# Side-chain changes in a minibinder for LolB

The target was the outer-membrane lipoprotein LolB from Alphaproteobacteria.

Target sequence: MTGKKHSKPTDVQLEWLRRGLSQPGGKLPLFDGNGKQISEKTVRSCIEHGWAAPWFDNPVKPDWLICKLTDEGRRVASAISDN

Starting binder sequence: SMTLIEEIMPIVIRVFGESDDPNLELEIRWIAKQFVKDNGIKLTKAELKALSDEAITKFFAWRAAQ

The predicted pose of the binder on its target:
């Protein structure tokens, strides 16, 4: 019901999504800038909000959670802060 | 038949071929680990490291030839 794509990402989600803006096809990284794996919660939440989608269209390996930015993810990641 | 490295490299190239992410080596190691897990392949820690090291070496050699 309230799962509209107009929700704002958390700082952690935004940092992750922004890293895809410079990548061909909008590929999102598996690890953050400190070499720590991006949490499954972050990945699944961004998918649920429609900001990320599976990068690798392989139904045999859906649990790999390799993602790309969607069009909405690009819009959200590119938005200038209201401040 | 194909070796493990021959099966993994097309995946690594497809997923990371144009990526400039600073953690590419970690990501390639992650793919190698997931591939062997998904296919039920039992490797020692040393064998998995050797496989992922080879994948990293071949990936950057492939990248340099583009």
């Amino acid at each position: 019901m309230t799962g509209k794509k107009h929700s704002k990402p958390t700082d952690v989600q935004l940092e992750w999504l922004r890293r895809g803006l410079s990548q061909p096809g909008g590929k999102l990284p598996l690890f953050d800038g400190n070499g720590k794996q991006i949490s499954e919660k972050t990945v699944r939440s961004c998918i649920e909000h429609g900001w990320a989608a599976p990068w690798f269209d392989n139904p045999v390996k859906p649990d790999w959670l390799i993602c790309k930015l969607t069009d909405e993810g690009r819009r959200v990641a590119s938005a200038i802060s209201d401040n | 038949s194909m070796t493990l490295i021959e099966e993994i490299m097309p995946i690594v190239i497809r997923v990371f071929g144009e990526s400039d992410d600073p953690n590419l080596e970690l990501e390639i190691r992650w793919i190698a680990k997931q591939f062997v897990k998904d296919n039920g392949i039992k490797l020692t820690k040393a064998e998995l490291k050797a496989l992922s090291d080879e994948a990293i070496t071949k990936f950057f050699a492939w990248r340099a030839a583009q």

All structures were generated by a model, and all effects on binding were predicted from them rather than measured.

## Round 1: Position 27

With the starting design as the baseline, phenylalanine in place of Glu27, in the binder's second helix, was predicted to diminish binding greatly. The glutamate had formed a salt bridge with target Lys27, hydrogen-bonded to the backbone of target Leu30, and rested against that leucine and neighboring Phe31. Phenylalanine could supply neither polar interaction, which may explain why the variant could not be placed reliably on the target. Glu27 stayed.

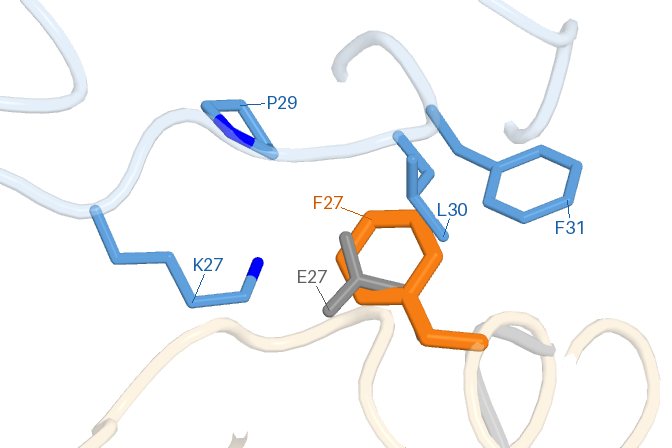
Phenylalanine (orange) in place of binder Glu27 (gray), overlaid on the baseline pose, with target Lys27, Pro29, Leu30 and Phe31 (blue). Here and below, any dashes link polar atoms that lie close in one sampled model; the text counts only contacts that most of the models share.

## Round 2: Position 19

Glutamine in place of Ser19, in the loop between the binder's first and second helices, left predicted affinity about the same. Serine had hydrogen-bonded to target Gln23, whereas the longer glutamine bonded to the backbone of target Pro24 and touched target Lys27. Binder Asp20 also lost a hydrogen bond to Gln23. Gains and losses apparently balanced, and serine was retained.

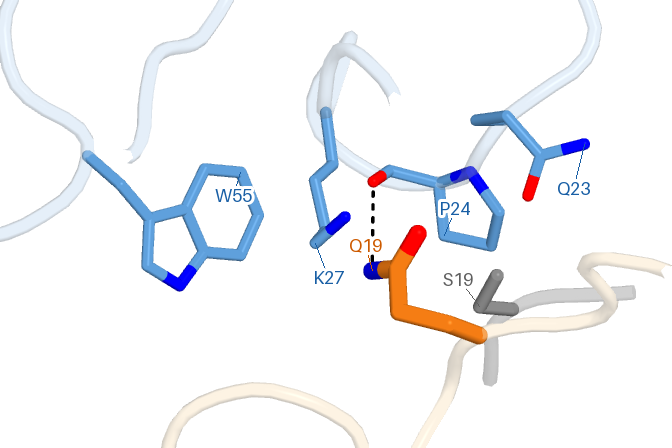
Glutamine in place of binder Ser19, with target Gln23, Pro24, Lys27 and Trp55.

## Round 3: Position 26

The calculation disfavored isoleucine in place of Leu26 in the binder's second helix. Leucine had lain against target Phe31 and Gly35, while its isomer yielded no dependable model of the complex. Isoleucine, branching closer to the backbone, may have fitted this surface less well despite being similarly hydrophobic. The change was dropped.

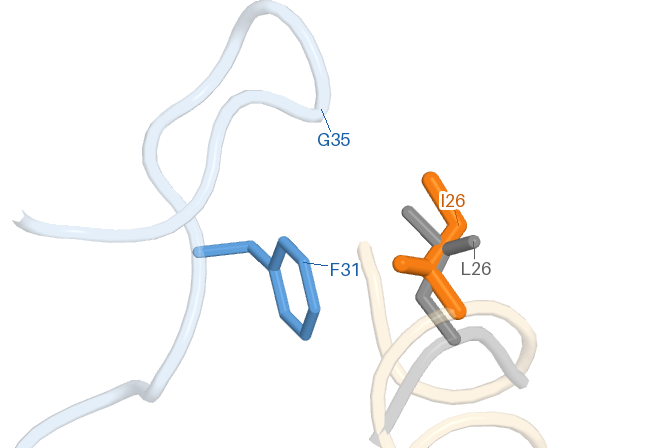
Isoleucine in place of binder Leu26, with target Phe31 and Gly35.

## Round 4: Position 38

With tyrosine in place of Asp38 in its second helix, the binder was less likely to bind, by the model. Aspartate had touched and hydrogen-bonded to target Trp64, although it sat near the like charge of target Asp63. Tyrosine instead met target Val60 and Lys61, bonding to the Val60 backbone. These contacts and the relief of repulsion seemingly did not compensate for leaving Trp64, and Asp38 remained.

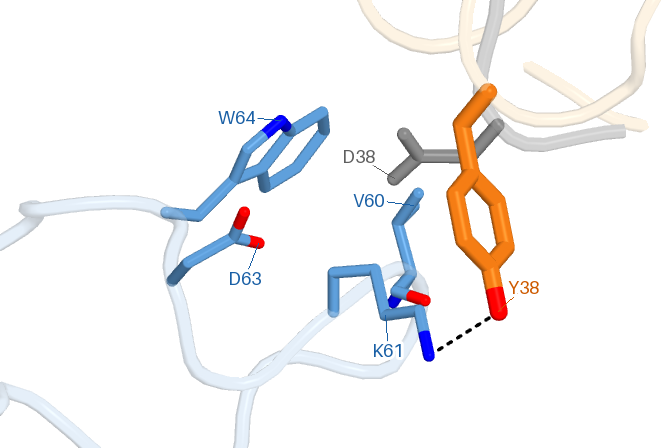
Tyrosine in place of binder Asp38, with target Val60, Lys61, Asp63 and Trp64.

## Round 5: Position 30

Tyrosine in place of Trp30, midway along the binder's second helix, was predicted to boost binding. Tryptophan had nestled among target Leu30, Phe31, Trp64 and Ile66. Tyrosine stayed against Leu30 and Phe31 and added a hydrogen bond to the Trp64 backbone, suggesting that the site suited a ring with a polar tip.

Elsewhere, contact with target Ile66 was gained by binder Ile31 and lost by binder Val15, and binder Asp20 gave up its backbone hydrogen bond to target Gln23. This variant became the baseline.

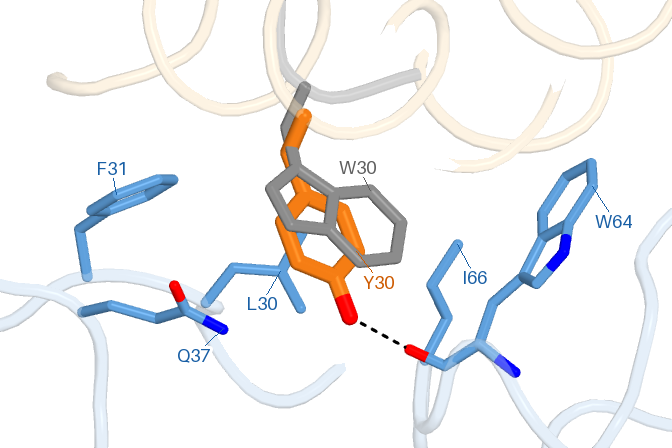
Tyrosine in place of binder Trp30, with target Leu30, Phe31, Gln37, Trp64 and Ile66.

## Round 6: Position 34

Predicted affinity hardly moved with methionine in place of Gln34 in the binder's second helix. Either side chain leaned on target Trp64. Binder Ile11 reached target Phe56 and binder Asp38 no longer lay near target Asp63, but binder Tyr30 lost touch with target Phe31. These shifts may have offset one another, and the baseline kept glutamine.

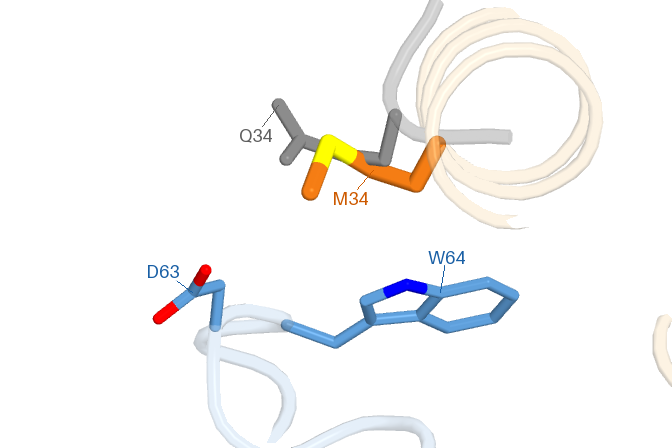
Methionine in place of binder Gln34, with target Asp63 and Trp64.

## Round 7: Position 35

Isoleucine in place of Phe35, also in the binder's second helix, was neither favored nor disfavored by the calculation. It met target Trp64 as phenylalanine had, while binder Arg14 picked up a contact with target Phe56. An aromatic ring thus appeared dispensable here, but the change was not carried forward.

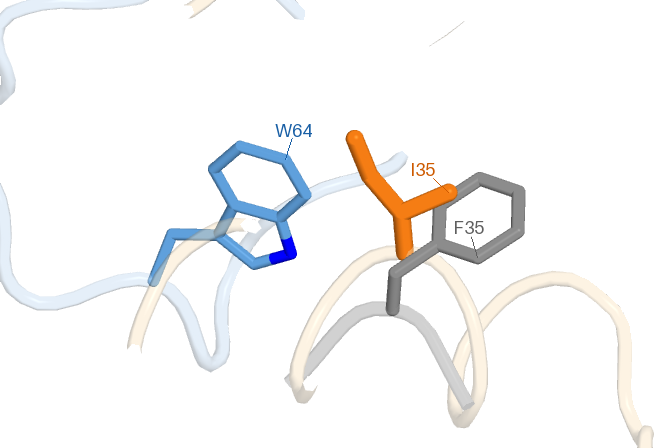
Isoleucine in place of binder Phe35, with target Trp64.

## Round 8: Position 27

Alanine in place of Glu27 in the second helix made the binder far less likely to bind, by the model. A methyl group could reproduce neither the salt bridge to target Lys27 nor the hydrogen bond to the target's Leu30 backbone, and no trustworthy bound arrangement emerged. Since both a small and a bulky replacement had fared badly, the missing carboxylate seemed a likelier cause than crowding. The baseline stood.

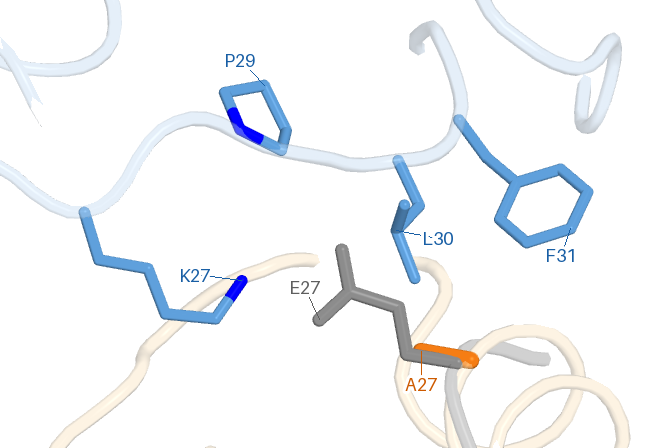
Alanine in place of binder Glu27, with target Lys27, Pro29, Leu30 and Phe31.

## Round 9: Position 14

In the binder's first helix, isoleucine in place of Arg14 had no clear effect on predicted binding. Arginine had only grazed target Asp57, and isoleucine merely brushed target Trp55, consistent with a peripheral position. Binder Ile11 and Val15 gained contacts with target Phe56 and Trp55, respectively, and binder Asp38 was no longer close to target Asp63, all without evident benefit. Arginine was kept.

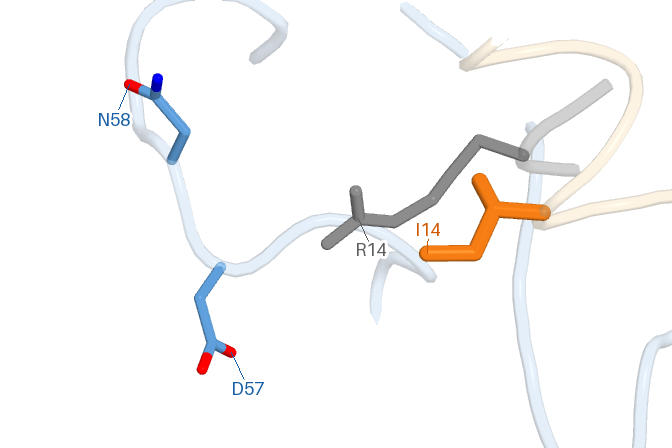
Isoleucine in place of binder Arg14, with target Asp57 and Asn58.

## Round 10: Position 30

Predicted affinity was lower with phenylalanine in place of Tyr30 in the binder's second helix. The ring still lay against target Leu30 and Phe31 and also touched target Trp64, but the hydrogen bond to the Trp64 backbone was gone. A new contact between binder Ile11 and target Phe56 did not make up the difference. Because only a hydroxyl had been removed, its bond was probably the source of tyrosine's advantage. Tyr30 stayed.

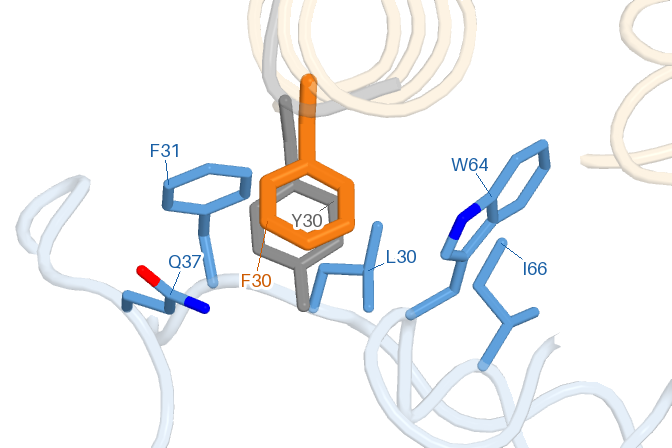
Phenylalanine in place of binder Tyr30, with target Leu30, Phe31, Gln37, Trp64 and Ile66.

## Round 11: Position 35

The calculation favored threonine in place of Phe35 in the binder's second helix. Phenylalanine had rested on target Trp64, which the smaller threonine scarcely reached, so the position's own contacts did not explain the gain. However, binder Val15 now met target Trp55, and binder Asp38 traded its proximity to target Asp63 for a salt bridge with target Lys61. Threonine may have let its neighbors settle in a way that isoleucine had not. The change joined Tyr30 in the baseline.

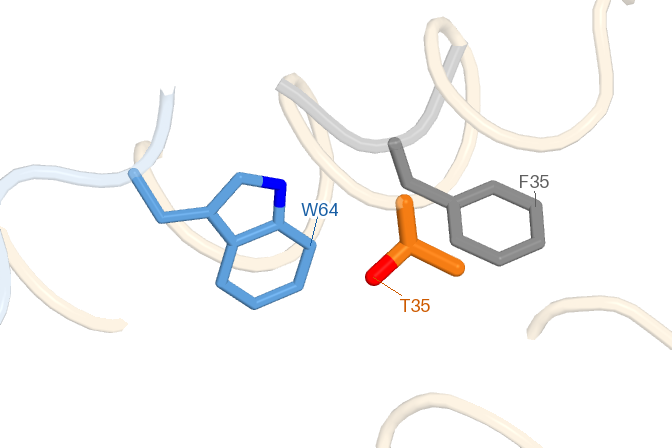
Threonine in place of binder Phe35, with target Trp64.

## Round 12: Position 20

With threonine in place of Asp20 in the loop, the binder was about as likely to bind, by the model. Threonine preserved the hydrogen bond to target Gln23 and added another through its own backbone. The negative charge seemed unnecessary for engaging this neutral amide, yet the extra bond brought no clear reward. Aspartate was retained.

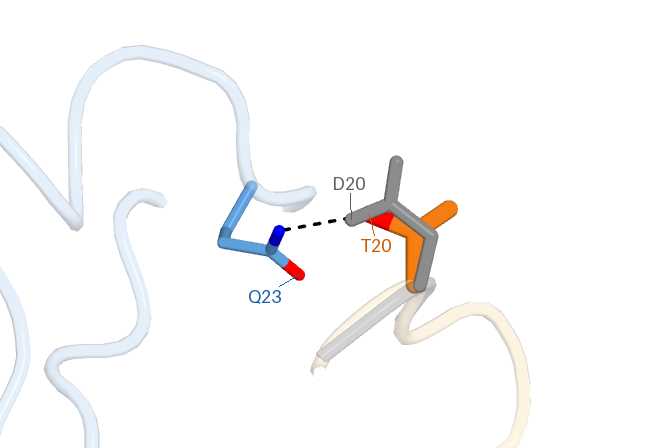
Threonine in place of binder Asp20, with target Gln23.

## Round 13: Position 46

Serine in place of Ala46, in the binder's third helix, was predicted to leave binding essentially unchanged. Neither residue made lasting contact with the target. Binder Ser19 lost its hydrogen bond to target Gln23 at no apparent cost, hinting that this bond contributed little. The change was set aside.

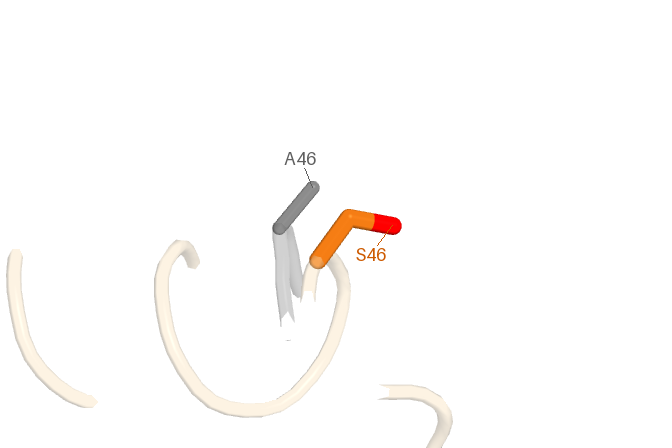
Serine in place of binder Ala46, with no target residue near enough to be drawn.

## Round 14: Position 30

Tryptophan in place of Tyr30, restoring the binder's starting residue in the second helix, was disfavored by the calculation. In this baseline, tyrosine had touched target Leu30, Phe31, Gln37 and Ile66, and its hydrogen bond ran to the backbone of target Leu65. Tryptophan contacted target Leu30, Phe31, Trp64 and Ile66 without such a bond. Even a new salt bridge between binder Asp21 and target Lys27 did not compensate, again pointing to the hydroxyl's value. Tyrosine remained.

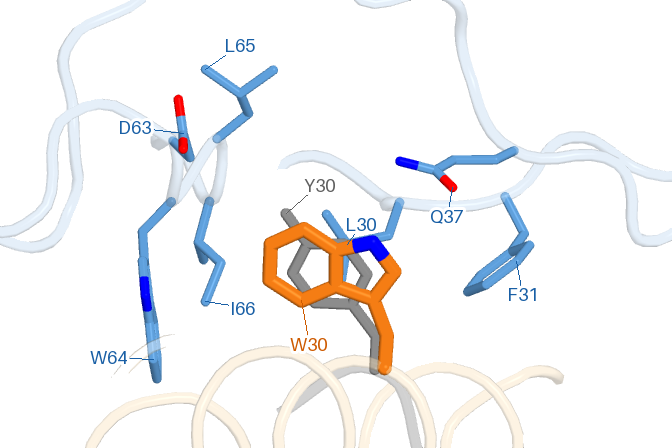
Tryptophan in place of binder Tyr30, with target Leu30, Phe31, Gln37, Trp64, Leu65 and Ile66.

## Round 15: Position 27

Serine in place of Glu27 in the binder's second helix gave much lower predicted affinity. Serine only skimmed target Leu30 and Phe31, forming neither the salt bridge to target Lys27 nor the bond to the Leu30 backbone. The salt bridge between binder Asp38 and target Lys61 disappeared too. Polarity without glutamate's reach and charge was apparently insufficient, and the change was discarded.

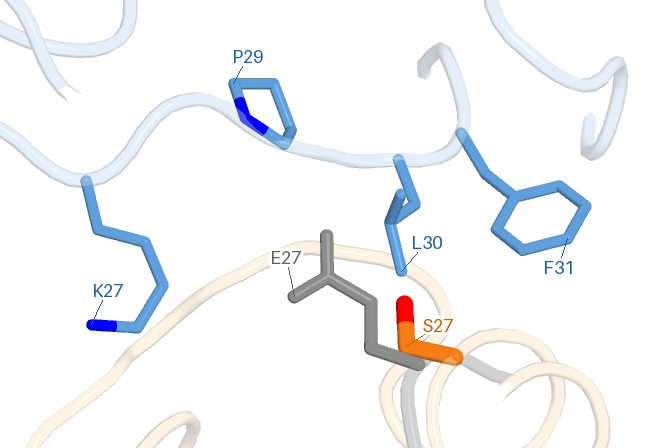
Serine in place of binder Glu27, with target Lys27, Pro29, Leu30 and Phe31.

## Round 16: Position 11

Alanine in place of Ile11, in the binder's first helix, was predicted to diminish binding. Isoleucine had pressed against target Trp64, whereas alanine touched target Phe56 instead. The smaller side chain probably buried less of the target's aromatic surface. The baseline kept isoleucine.

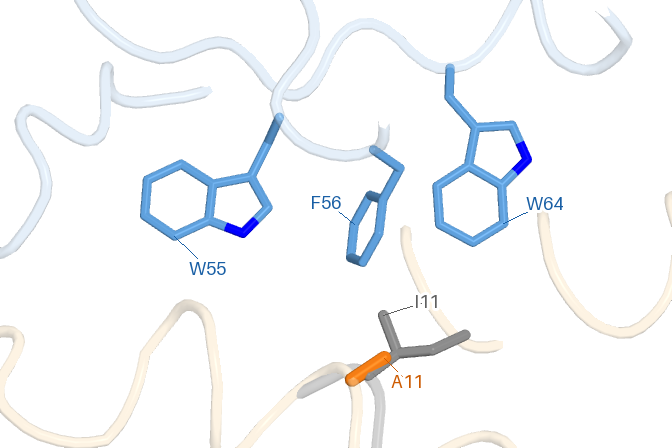
Alanine in place of binder Ile11, with target Trp55, Phe56 and Trp64.

## Round 17: Position 26

A binder with aspartate in place of Leu26 in the second helix was less likely to bind, by the model. Aspartate kept leucine's contact with target Phe31 but not with target Gly35, and binder Tyr30 also parted from Phe31. A short, charged group, costly to strip of water, was presumably a poor match for this nonpolar patch. Leucine stayed.

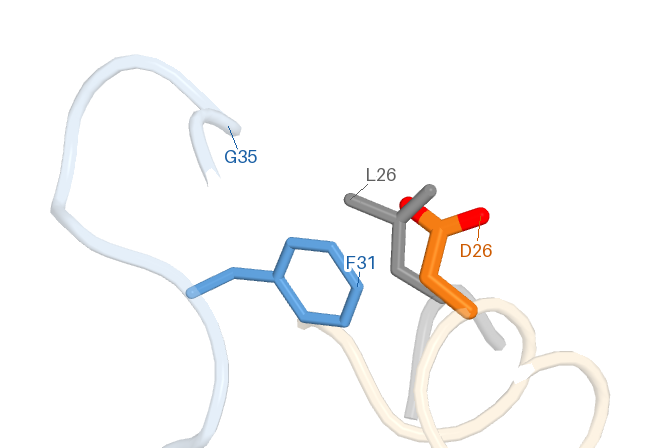
Aspartate in place of binder Leu26, with target Phe31 and Gly35.

## Round 18: Position 34

Methionine in place of Gln34 was tried again in the binder's second helix, and this time predicted affinity was higher. Glutamine had contacted target Trp64, while methionine lay against both Trp64 and target Asp63. The same change had been neutral in round 6, when the baseline differed only in having Phe35. The flexible, nonpolar side chain may therefore have fitted better beside the smaller Thr35. The change was adopted.

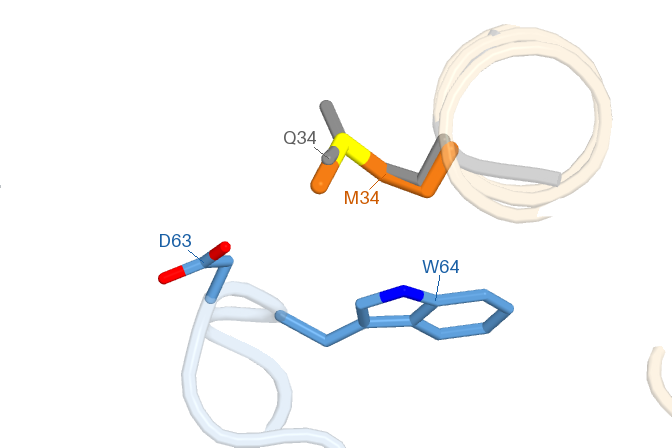
Methionine in place of binder Gln34, with target Asp63 and Trp64.

## The final design

The best design overall carried tyrosine in place of Trp30, methionine in place of Gln34 and threonine in place of Phe35. The calculation favored it by a wide margin over the start, and its interface was modelled with confidence.

Final binder sequence: SMTLIEEIMPIVIRVFGESDDPNLELEIRYIAKMTVKDNGIKLTKAELKALSDEAITKFFAWRAAQ

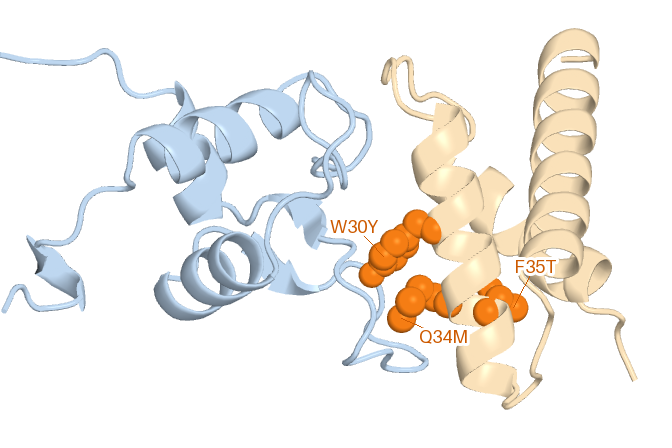
The final complex, with the target in pale blue, the binder in pale orange and the side chains that differ from the start as orange spheres.

## What the predictions favored

The binder's second helix carried most of the interface. The strongest preference was for glutamate at position 27, able to reach both Lys27 and the Leu30 backbone of the target. The predictions also favored leucine at 26, against target Phe31 and Gly35, and tyrosine at 30, whose ring covered nonpolar residues while its hydroxyl could bond to the target backbone.

Around target Trp64, the preferred binder residues were isoleucine at 11, methionine at 34 when accompanied by threonine at 35, and aspartate at 38, which also paired with target Lys61. Binder positions 14, 19, 20 and 46 tolerated the single change tried at each.

By these predictions, the main thing to avoid in a binder was giving up Glu27. Lesser liabilities were an aromatic ring without the hydroxyl at 30, a beta-branched or acidic residue at 26, a very small side chain at 11, and tyrosine at 38.